# Antibody mutations against a phage gp36-like protein

The target is a phage gp36-like protein from Sporomusaceae.

Target sequence: MIYCFIDDIRDELLKKLVTEDDLQEAGNEIDDLARSLNVNPAKIPNPAPNTVKKLAAALTLTITARNSSLMNASGDGEDAYEKKRQVWAKEVDRLSRMITPELLLGGNPPEKRRFPMTVEMKRA

Starting antibody Fv, numbered sequentially along each chain: VH: EVQLVESGGGLVQPGGSLRLSCAASGFTLSKYTMNWVRQAPGKGLEWVSYIKSRGGTTYYADSVKGRFTISRDNAKNSLYLQMNSLRAEDTAVYYCARNQMEYSKGPAFGHWGQGTLVTVSS VL: DIQLTQSPSSLSASVGDRVTITCQASQDIDDALNWYQQKPGKAPKLLIYDATTLHTGVPSRFSGSGSGTDFTFTISSLQPEDIATYYCQQGDDNEVLTFGGGTKVEIK

This is the structural model for those sequences.
Amino acid sequence: MIYCFIDDIRDELLKKLVTEDDLQEAGNEIDDLARSLNVNPAKIPNPAPNTVKKLAAALTLTITARNSSLMNASGDGEDAYEKKRQVWAKEVDRLSRMITPELLLGGNPPEKRRFPMTVEMKRA
Amino acid sequence: EVQLVESGGGLVQPGGSLRLSCAASGFTLSKYTMNWVRQAPGKGLEWVSYIKSRGGTTYYADSVKGRFTISRDNAKNSLYLQMNSLRAEDTAVYYCARNQMEYSKGPAFGHWGQGTLVTVSS
Amino acid sequence: DIQLTQSPSSLSASVGDRVTITCQASQDIDDALNWYQQKPGKAPKLLIYDATTLHTGVPSRFSGSGSGTDFTFTISSLQPEDIATYYCQQGDDNEVLTFGGGTKVEIK
């Protein structure tokens, strides 16, 4: 599934290079992550929750940068695309660690119990 | 402005060959999955083939598999359909269609050309 | 392959009527269903994608609903310019794509 659109992407250099396949590959990785957490990807809302969209954008940019670096491989060292790939890969790692089954399903908060007929006391 | 213009249609005998072209403008063709969709006179729409954006992986309807070849030329921003071993049932208007990127569940065709007529007749 | 069965194959309605068209998939396709309008002599036009999402510039009288195998397309108030044939379509990234048989809509 595709979880983010071109307009969600904030890296203007890489944005020009993004393909439909890059968006799909990023979506496939999110689907795999969801399955690893015992979440059916078909149950993820459309549009996707904001953190899921941010992860999809970072994954897309990692994939696009990787594909652009491979096309420019000279063997002499890191190119600008490989540096961008490393930056976005770190963001992927950060966002992936935030993903929970509840967040994937639309961020429905855990059901909170309220005491029937109680007055809540607030501290100043 | 996104535009798709098909060409190369015409009259051909059964067993013959024909090459359709689709000239794209206003976007980079290789960034999108591109499709051929056909419509026989007085009939419904039938998907024929697509070519994916990166890598160029291709898929075909069973009715054309082994006879038709989808391809693209990124330098010319053009899509092609090579049609071989043509049959009477291949008679149709052939549309070039572009996937939109604003779908999450399954491919949708956001832009269409006006079509080119292929007639396969003795 | 996934078959899509549209009902009815044709209909006639008056201007202002509510029109409903159904599309049934031979297996669960989640929300992966799109709707197209084709006016006589013209190429198809995307109206609705992901079962319920209105494509940019499509009038709000058009809507879609359903999930799984049963999908509905609705015109809330039929207009003269809505004379067309309507198609549902489904597909997966790595599979063949299919269209429904179409529903011709006419004005009485």

All structures here are modelled, and every statement about binding is a prediction drawn from those models, not a measurement.

## 1. VH K105R

The first variant replaces VH Lys105, a CDR-H3 residue that rests against the target's Met1, with arginine. Predicted binding is essentially unchanged, so the starting design remains the parent.

Arginine keeps the Met1 contact and adds a hydrogen bond to the backbone of target Ile44, while VH Tyr103 stops packing against target Glu20. The gain and loss may cancel, or a bond at the rim may simply be worth little.

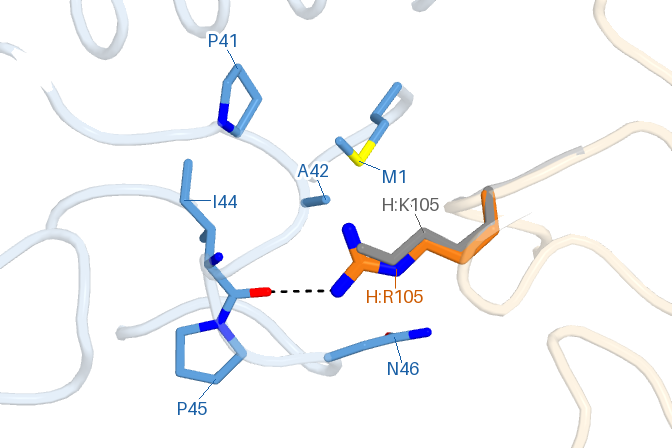
VH K105R near target Met1, Ile44 and Asn46, with the old side chain in gray, the new one in orange and target residues in blue. Here and below, any dashes link polar atoms that lie close in one sampled model; the discussion ignores those that don't recur across predictions.

## 2. VH S104P

VH Ser104, in CDR-H3, forms a backbone-to-backbone hydrogen bond with target Ile2 and also bonds to target Asn46. With proline here, the variant is a far poorer predicted binder and is set aside.

The complex cannot be modelled reliably, so the new contacts are unknown. Proline has no backbone NH or hydroxyl and restricts the shape of a loop, any of which could upset the pairing with Ile2.

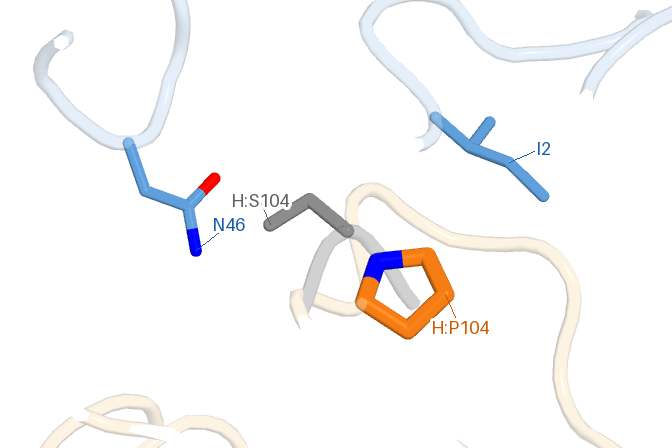
VH S104P with target Ile2 and Asn46.

## 3. VL D93I

In CDR-L3, VL Asp93 only grazes target Gln24. Exchanging it for isoleucine leaves the modelled interaction about as strong as before, and the parent stays.

Isoleucine does pack against Gln24. A hydrophobic side chain probably earns little by leaning on a polar residue at the edge of the site.

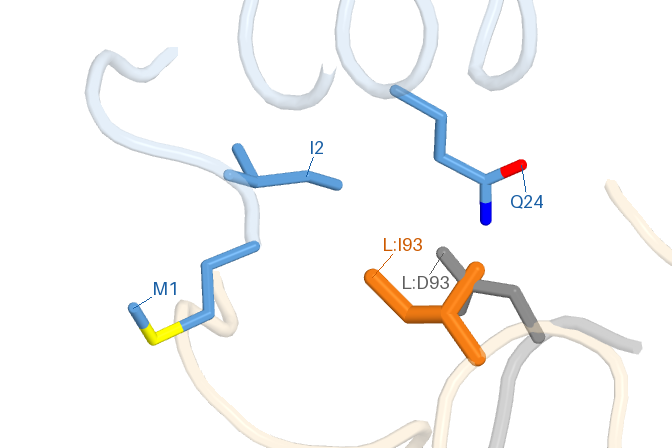
VL D93I with target Met1, Ile2 and Gln24.

## 4. VH N99L + Y103K

Both mutations fall in CDR-H3. VH Asn99 hydrogen-bonds to target Glu20 and lies against it, while VH Tyr103 packs on target Ile2 and Glu20 and bonds to Glu20 and Gln24. The double variant is predicted to bind much more weakly, and neither mutation is kept.

No dependable binding arrangement emerges. Leucine cannot donate a side-chain hydrogen bond to the Glu20 carboxylate, and lysine lacks tyrosine's flat packing surface, but this variant cannot separate the two effects.

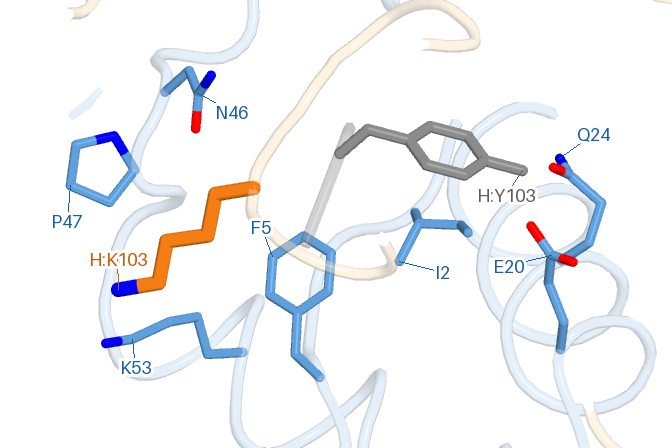
VH Y103K, from the double variant, with target residues including Ile2, Glu20 and Gln24.

## 5. VH Y103K

Now lysine alone replaces VH Tyr103, the ring that spans target Ile2, Glu20 and Gln24. The modelled interaction gets weaker, and the parent is retained.

Lysine forms a salt bridge with Glu20 but gives up the contacts with Ile2 and Gln24, and VH Lys52 loses its packing on target Asp21 and its bond to Gln24. A charge pair apparently cannot replace a side chain that both packs and hydrogen-bonds. The predicted loss is milder than in the double variant, suggesting that N99L added to the damage there.

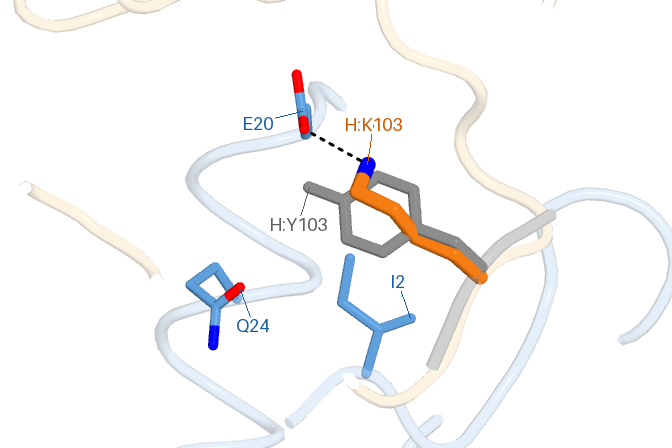
VH Y103K with target Ile2, Glu20 and Gln24.

## 6. VH S104D

This variant puts aspartate in place of VH Ser104, the partner of target Ile2 and Asn46. The mutation is expected to hurt badly and is dropped.

The model is too uncertain to show contacts. Aspartate keeps the backbone NH that proline lacks, so that group alone is not enough. Together, the two variants suggest a close-fitting spot suited to a small, neutral residue with an unrestricted backbone.

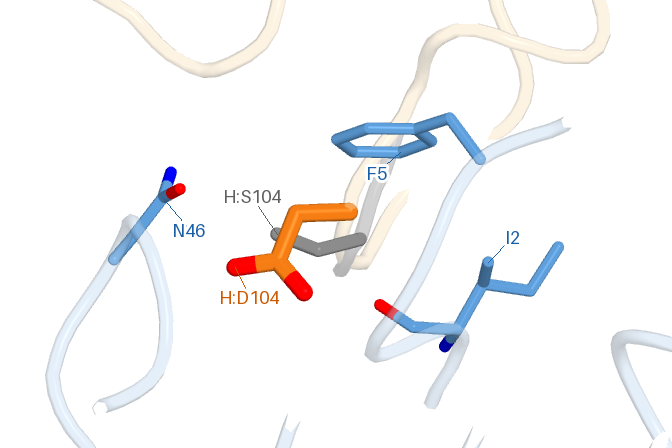
VH S104D with target Ile2, Phe5 and Asn46.

## 7. VH N99Y

VH Asn99, whose amide hydrogen-bonds to target Glu20, becomes tyrosine. The result is a much poorer predicted binder, so asparagine stays.

The antibody no longer settles convincingly on the target. Tyrosine can donate a hydrogen bond, but its hydroxyl sits much farther from the backbone, beyond a bulky ring. The position probably needs a short donor, which would also fit the variant containing N99L.

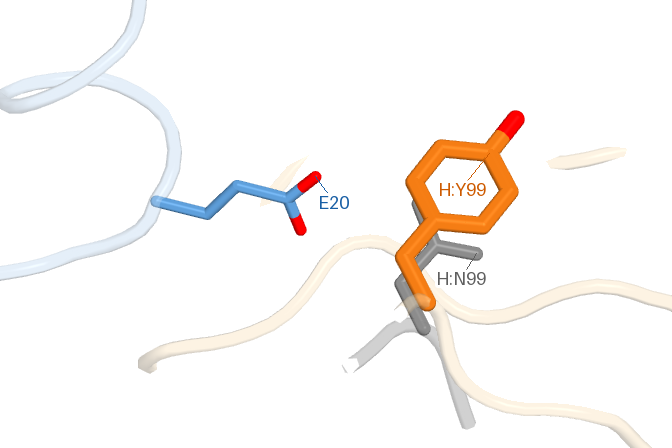
VH N99Y with target Glu20.

## 8. VH R54W

VH Arg54, in CDR-H2, makes a salt bridge with target Asp22, packs against target Asp21 and Asn67, and bonds to Asp21 through its backbone. With tryptophan instead, the antibody is predicted to bind far more weakly, and the parent is unchanged.

There is no trustworthy structure to inspect. Tryptophan offers plenty of surface but no positive charge, a likely drawback beside the acidic side chains of this helix.

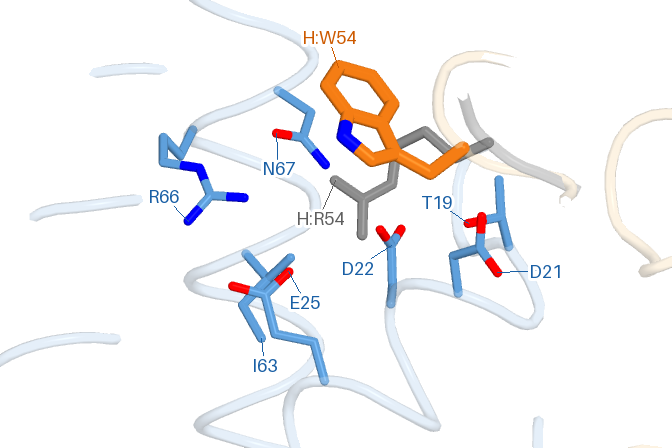
VH R54W with target residues including Asp21, Asp22 and Asn67.

## 9. VH K52Q

Also in CDR-H2, VH Lys52 lies along target Asp21 and hydrogen-bonds to target Gln24. When it becomes glutamine, the modelled interaction gets much weaker, and the mutation is discarded.

The placement of the antibody becomes uncertain. Glutamine can still form hydrogen bonds, but it is shorter and neutral, so lysine's reach or its charge near Asp21 probably matters.

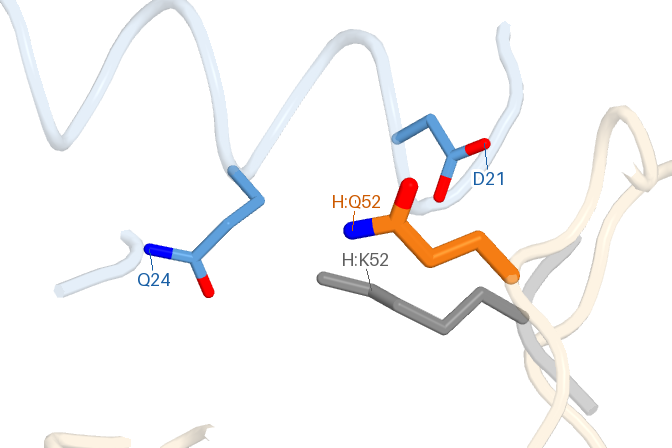
VH K52Q with target Asp21 and Gln24.

## 10. VH R54N

Asparagine takes the place of VH Arg54, which pairs with target Asp22 and touches Asp21 and Asn67. This change is expected to hurt severely, and arginine is kept.

Again the model finds no credible complex. A large aromatic and a small polar replacement fare alike, so the likeliest explanation is what both lack: a long, positively charged side chain that reaches Asp22.

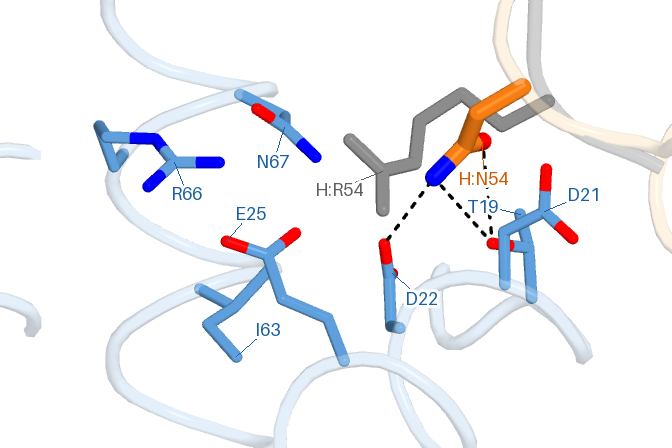
VH R54N with target residues including Asp21, Asp22 and Asn67.

## 11. VH G55S + K105R

VH Gly55, in CDR-H2, has no lasting contact with the target, and VH Lys105 rests on target Met1. Changed together to serine and arginine, they give a better predicted binder, which becomes the new parent.

Ser55 hydrogen-bonds to target Asp21 through both its backbone and its hydroxyl. Arg105 again touches Met1 and bonds to the Ile44 backbone, while VH Tyr103 loses its bond to target Gln24. Because K105R alone made little difference, G55S is the likelier source of the gain, although it is never tried by itself. A small hydroxyl is a natural partner for the Asp21 carboxylate.

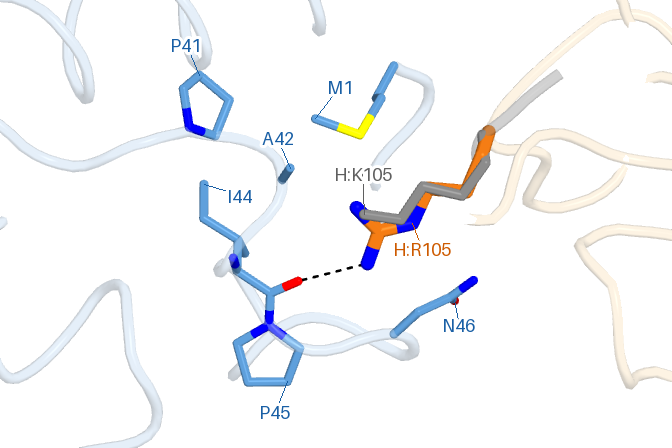
VH K105R, from the double variant, with target residues including Met1, Ile44 and Asn46.

## 12. VL D30N

VL Asp30, in CDR-L1, sits against target Ala42. With asparagine here, the variant is predicted to bind more tightly and takes over as the parent, carrying G55S and K105R with it.

Asn30 hydrogen-bonds to the backbone of Ala42. An amide can donate to a backbone carbonyl where a charged aspartate cannot, and shedding a negative charge may also suit this largely acidic site. The predicted gain comes even though VH Glu102 now lies close to the like-charged target Asp7.

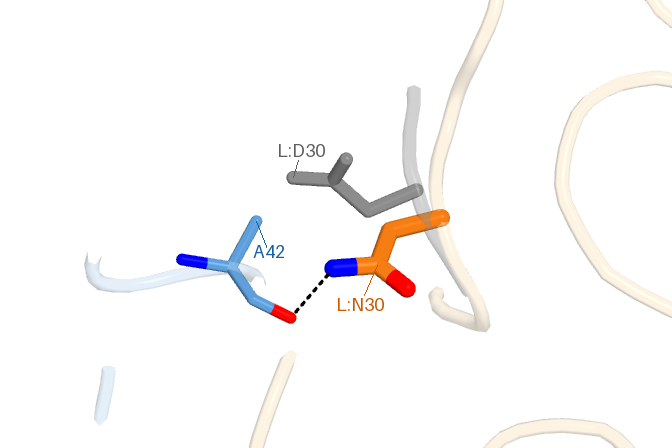
VL D30N with target Ala42.

## 13. VH Y32W

In CDR-H1, VH Tyr32 just brushes target Glu20. Enlarging it to tryptophan makes the modelled interaction weaker, so the parent stands.

Tryptophan's contact with Glu20 is equally faint, and the contacts do not explain the loss. The larger ring may disturb neighbouring VH Lys31 and Thr33, both of which hydrogen-bond to Glu20.

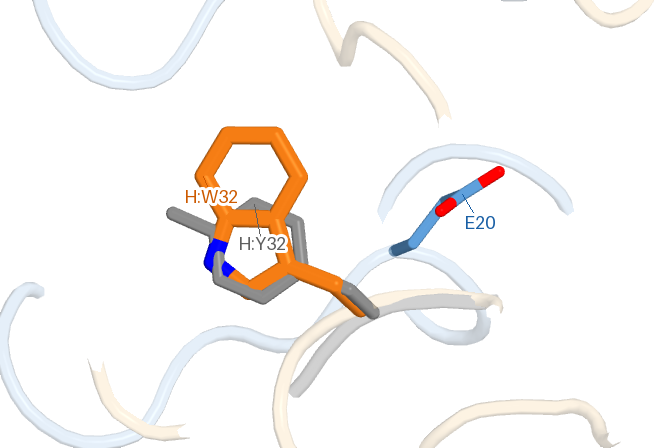
VH Y32W with target Glu20.

## 14. VH Q100T

VH Gln100 belongs to CDR-H3 but makes no consistent contact with the target. Replacing it with threonine is expected to help, and this variant becomes the parent.

Thr100 does not engage the target either, but contacts shift elsewhere. VH Ser104 trades its bond to target Asn46 for a side-chain bond to the Ile2 backbone, and VH Glu102 no longer sits near target Asp7. VL Asn30 loses its hydrogen bond to Ala42. The effect is probably indirect, with the shorter, branched threonine favoring a loop shape that fits better and eases charge repulsion.

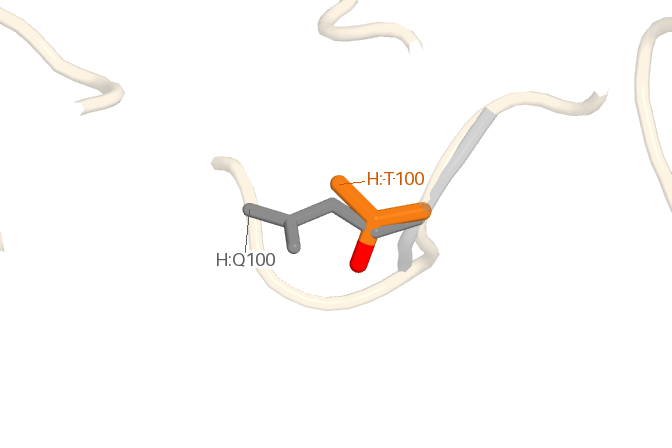
VH Q100T, with no target residue close enough to be drawn.

## 15. VH Y32D

Here aspartate replaces VH Tyr32, which makes only glancing contact with target Glu20. The variant is a far poorer predicted binder and is not adopted.

Asp32 still hardly reaches Glu20, and VH Arg54 loses the packing it has on target Thr19 in the parent. Repulsion from Glu20 may contribute, but neutral tryptophan was also predicted to hurt. Tyrosine therefore seems to have a structural role, perhaps supporting the surrounding loops.

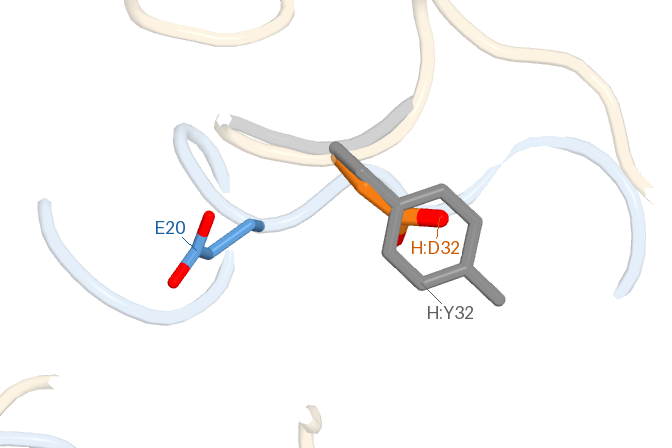
VH Y32D with target Glu20.

## The resulting design

The best design is variant 14, which combines VH G55S + Q100T + K105R with VL D30N. It is predicted to bind far more tightly than the starting antibody, and its interface is modelled with confidence.

Final sequence: VH: EVQLVESGGGLVQPGGSLRLSCAASGFTLSKYTMNWVRQAPGKGLEWVSYIKSRSGTTYYADSVKGRFTISRDNAKNSLYLQMNSLRAEDTAVYYCARNTMEYSRGPAFGHWGQGTLVTVSS VL: DIQLTQSPSSLSASVGDRVTITCQASQDINDALNWYQQKPGKAPKLLIYDATTLHTGVPSRFSGSGSGTDFTFTISSLQPEDIATYYCQQGDDNEVLTFGGGTKVEIK

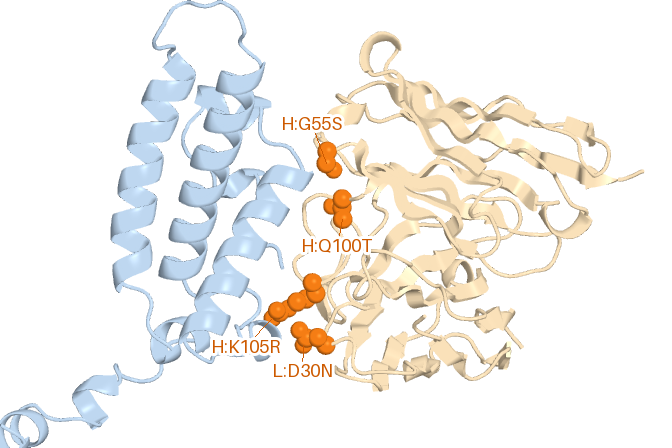
The whole final complex, with the target in pale blue, the binder in pale orange and side chains that differ from the start as orange spheres.

## What this target wants from a binder

The predictions favor hydrogen-bond donors and positive charges arranged around the target's acidic helical stretch of Glu20, Asp21 and Asp22. Glu20 is held by VH Lys31, Thr33, Asn99 and Tyr103, with a short amide preferred at 99 and a ring that both packs and bonds at 103. Asp21 takes small hydroxyls at VH 53 and 55. Long, basic side chains are favored at VH 52 and 54, where lysine pairs with Asp21 and arginine with Asp22.

Beside this polar core, VH Met101 packs against target Ile6, Thr19 and Leu23, and the small, neutral VH Ser104 bonds to the Ile2 backbone. At the rim, the models accept lysine or arginine at VH 105 and prefer asparagine to aspartate at VL 30, while VL Asp50 bonds to target Asn46. Residues with little or no target contact also count, with tyrosine favored at VH 32 and threonine at VH 100.

The predictions argue against removing the positive charges of CDR-H2, adding bulk at VH 99, placing proline or aspartate at VH 104, and trading the Tyr103 ring for a salt bridge. An extra peripheral contact is not, by itself, enough to expect tighter binding.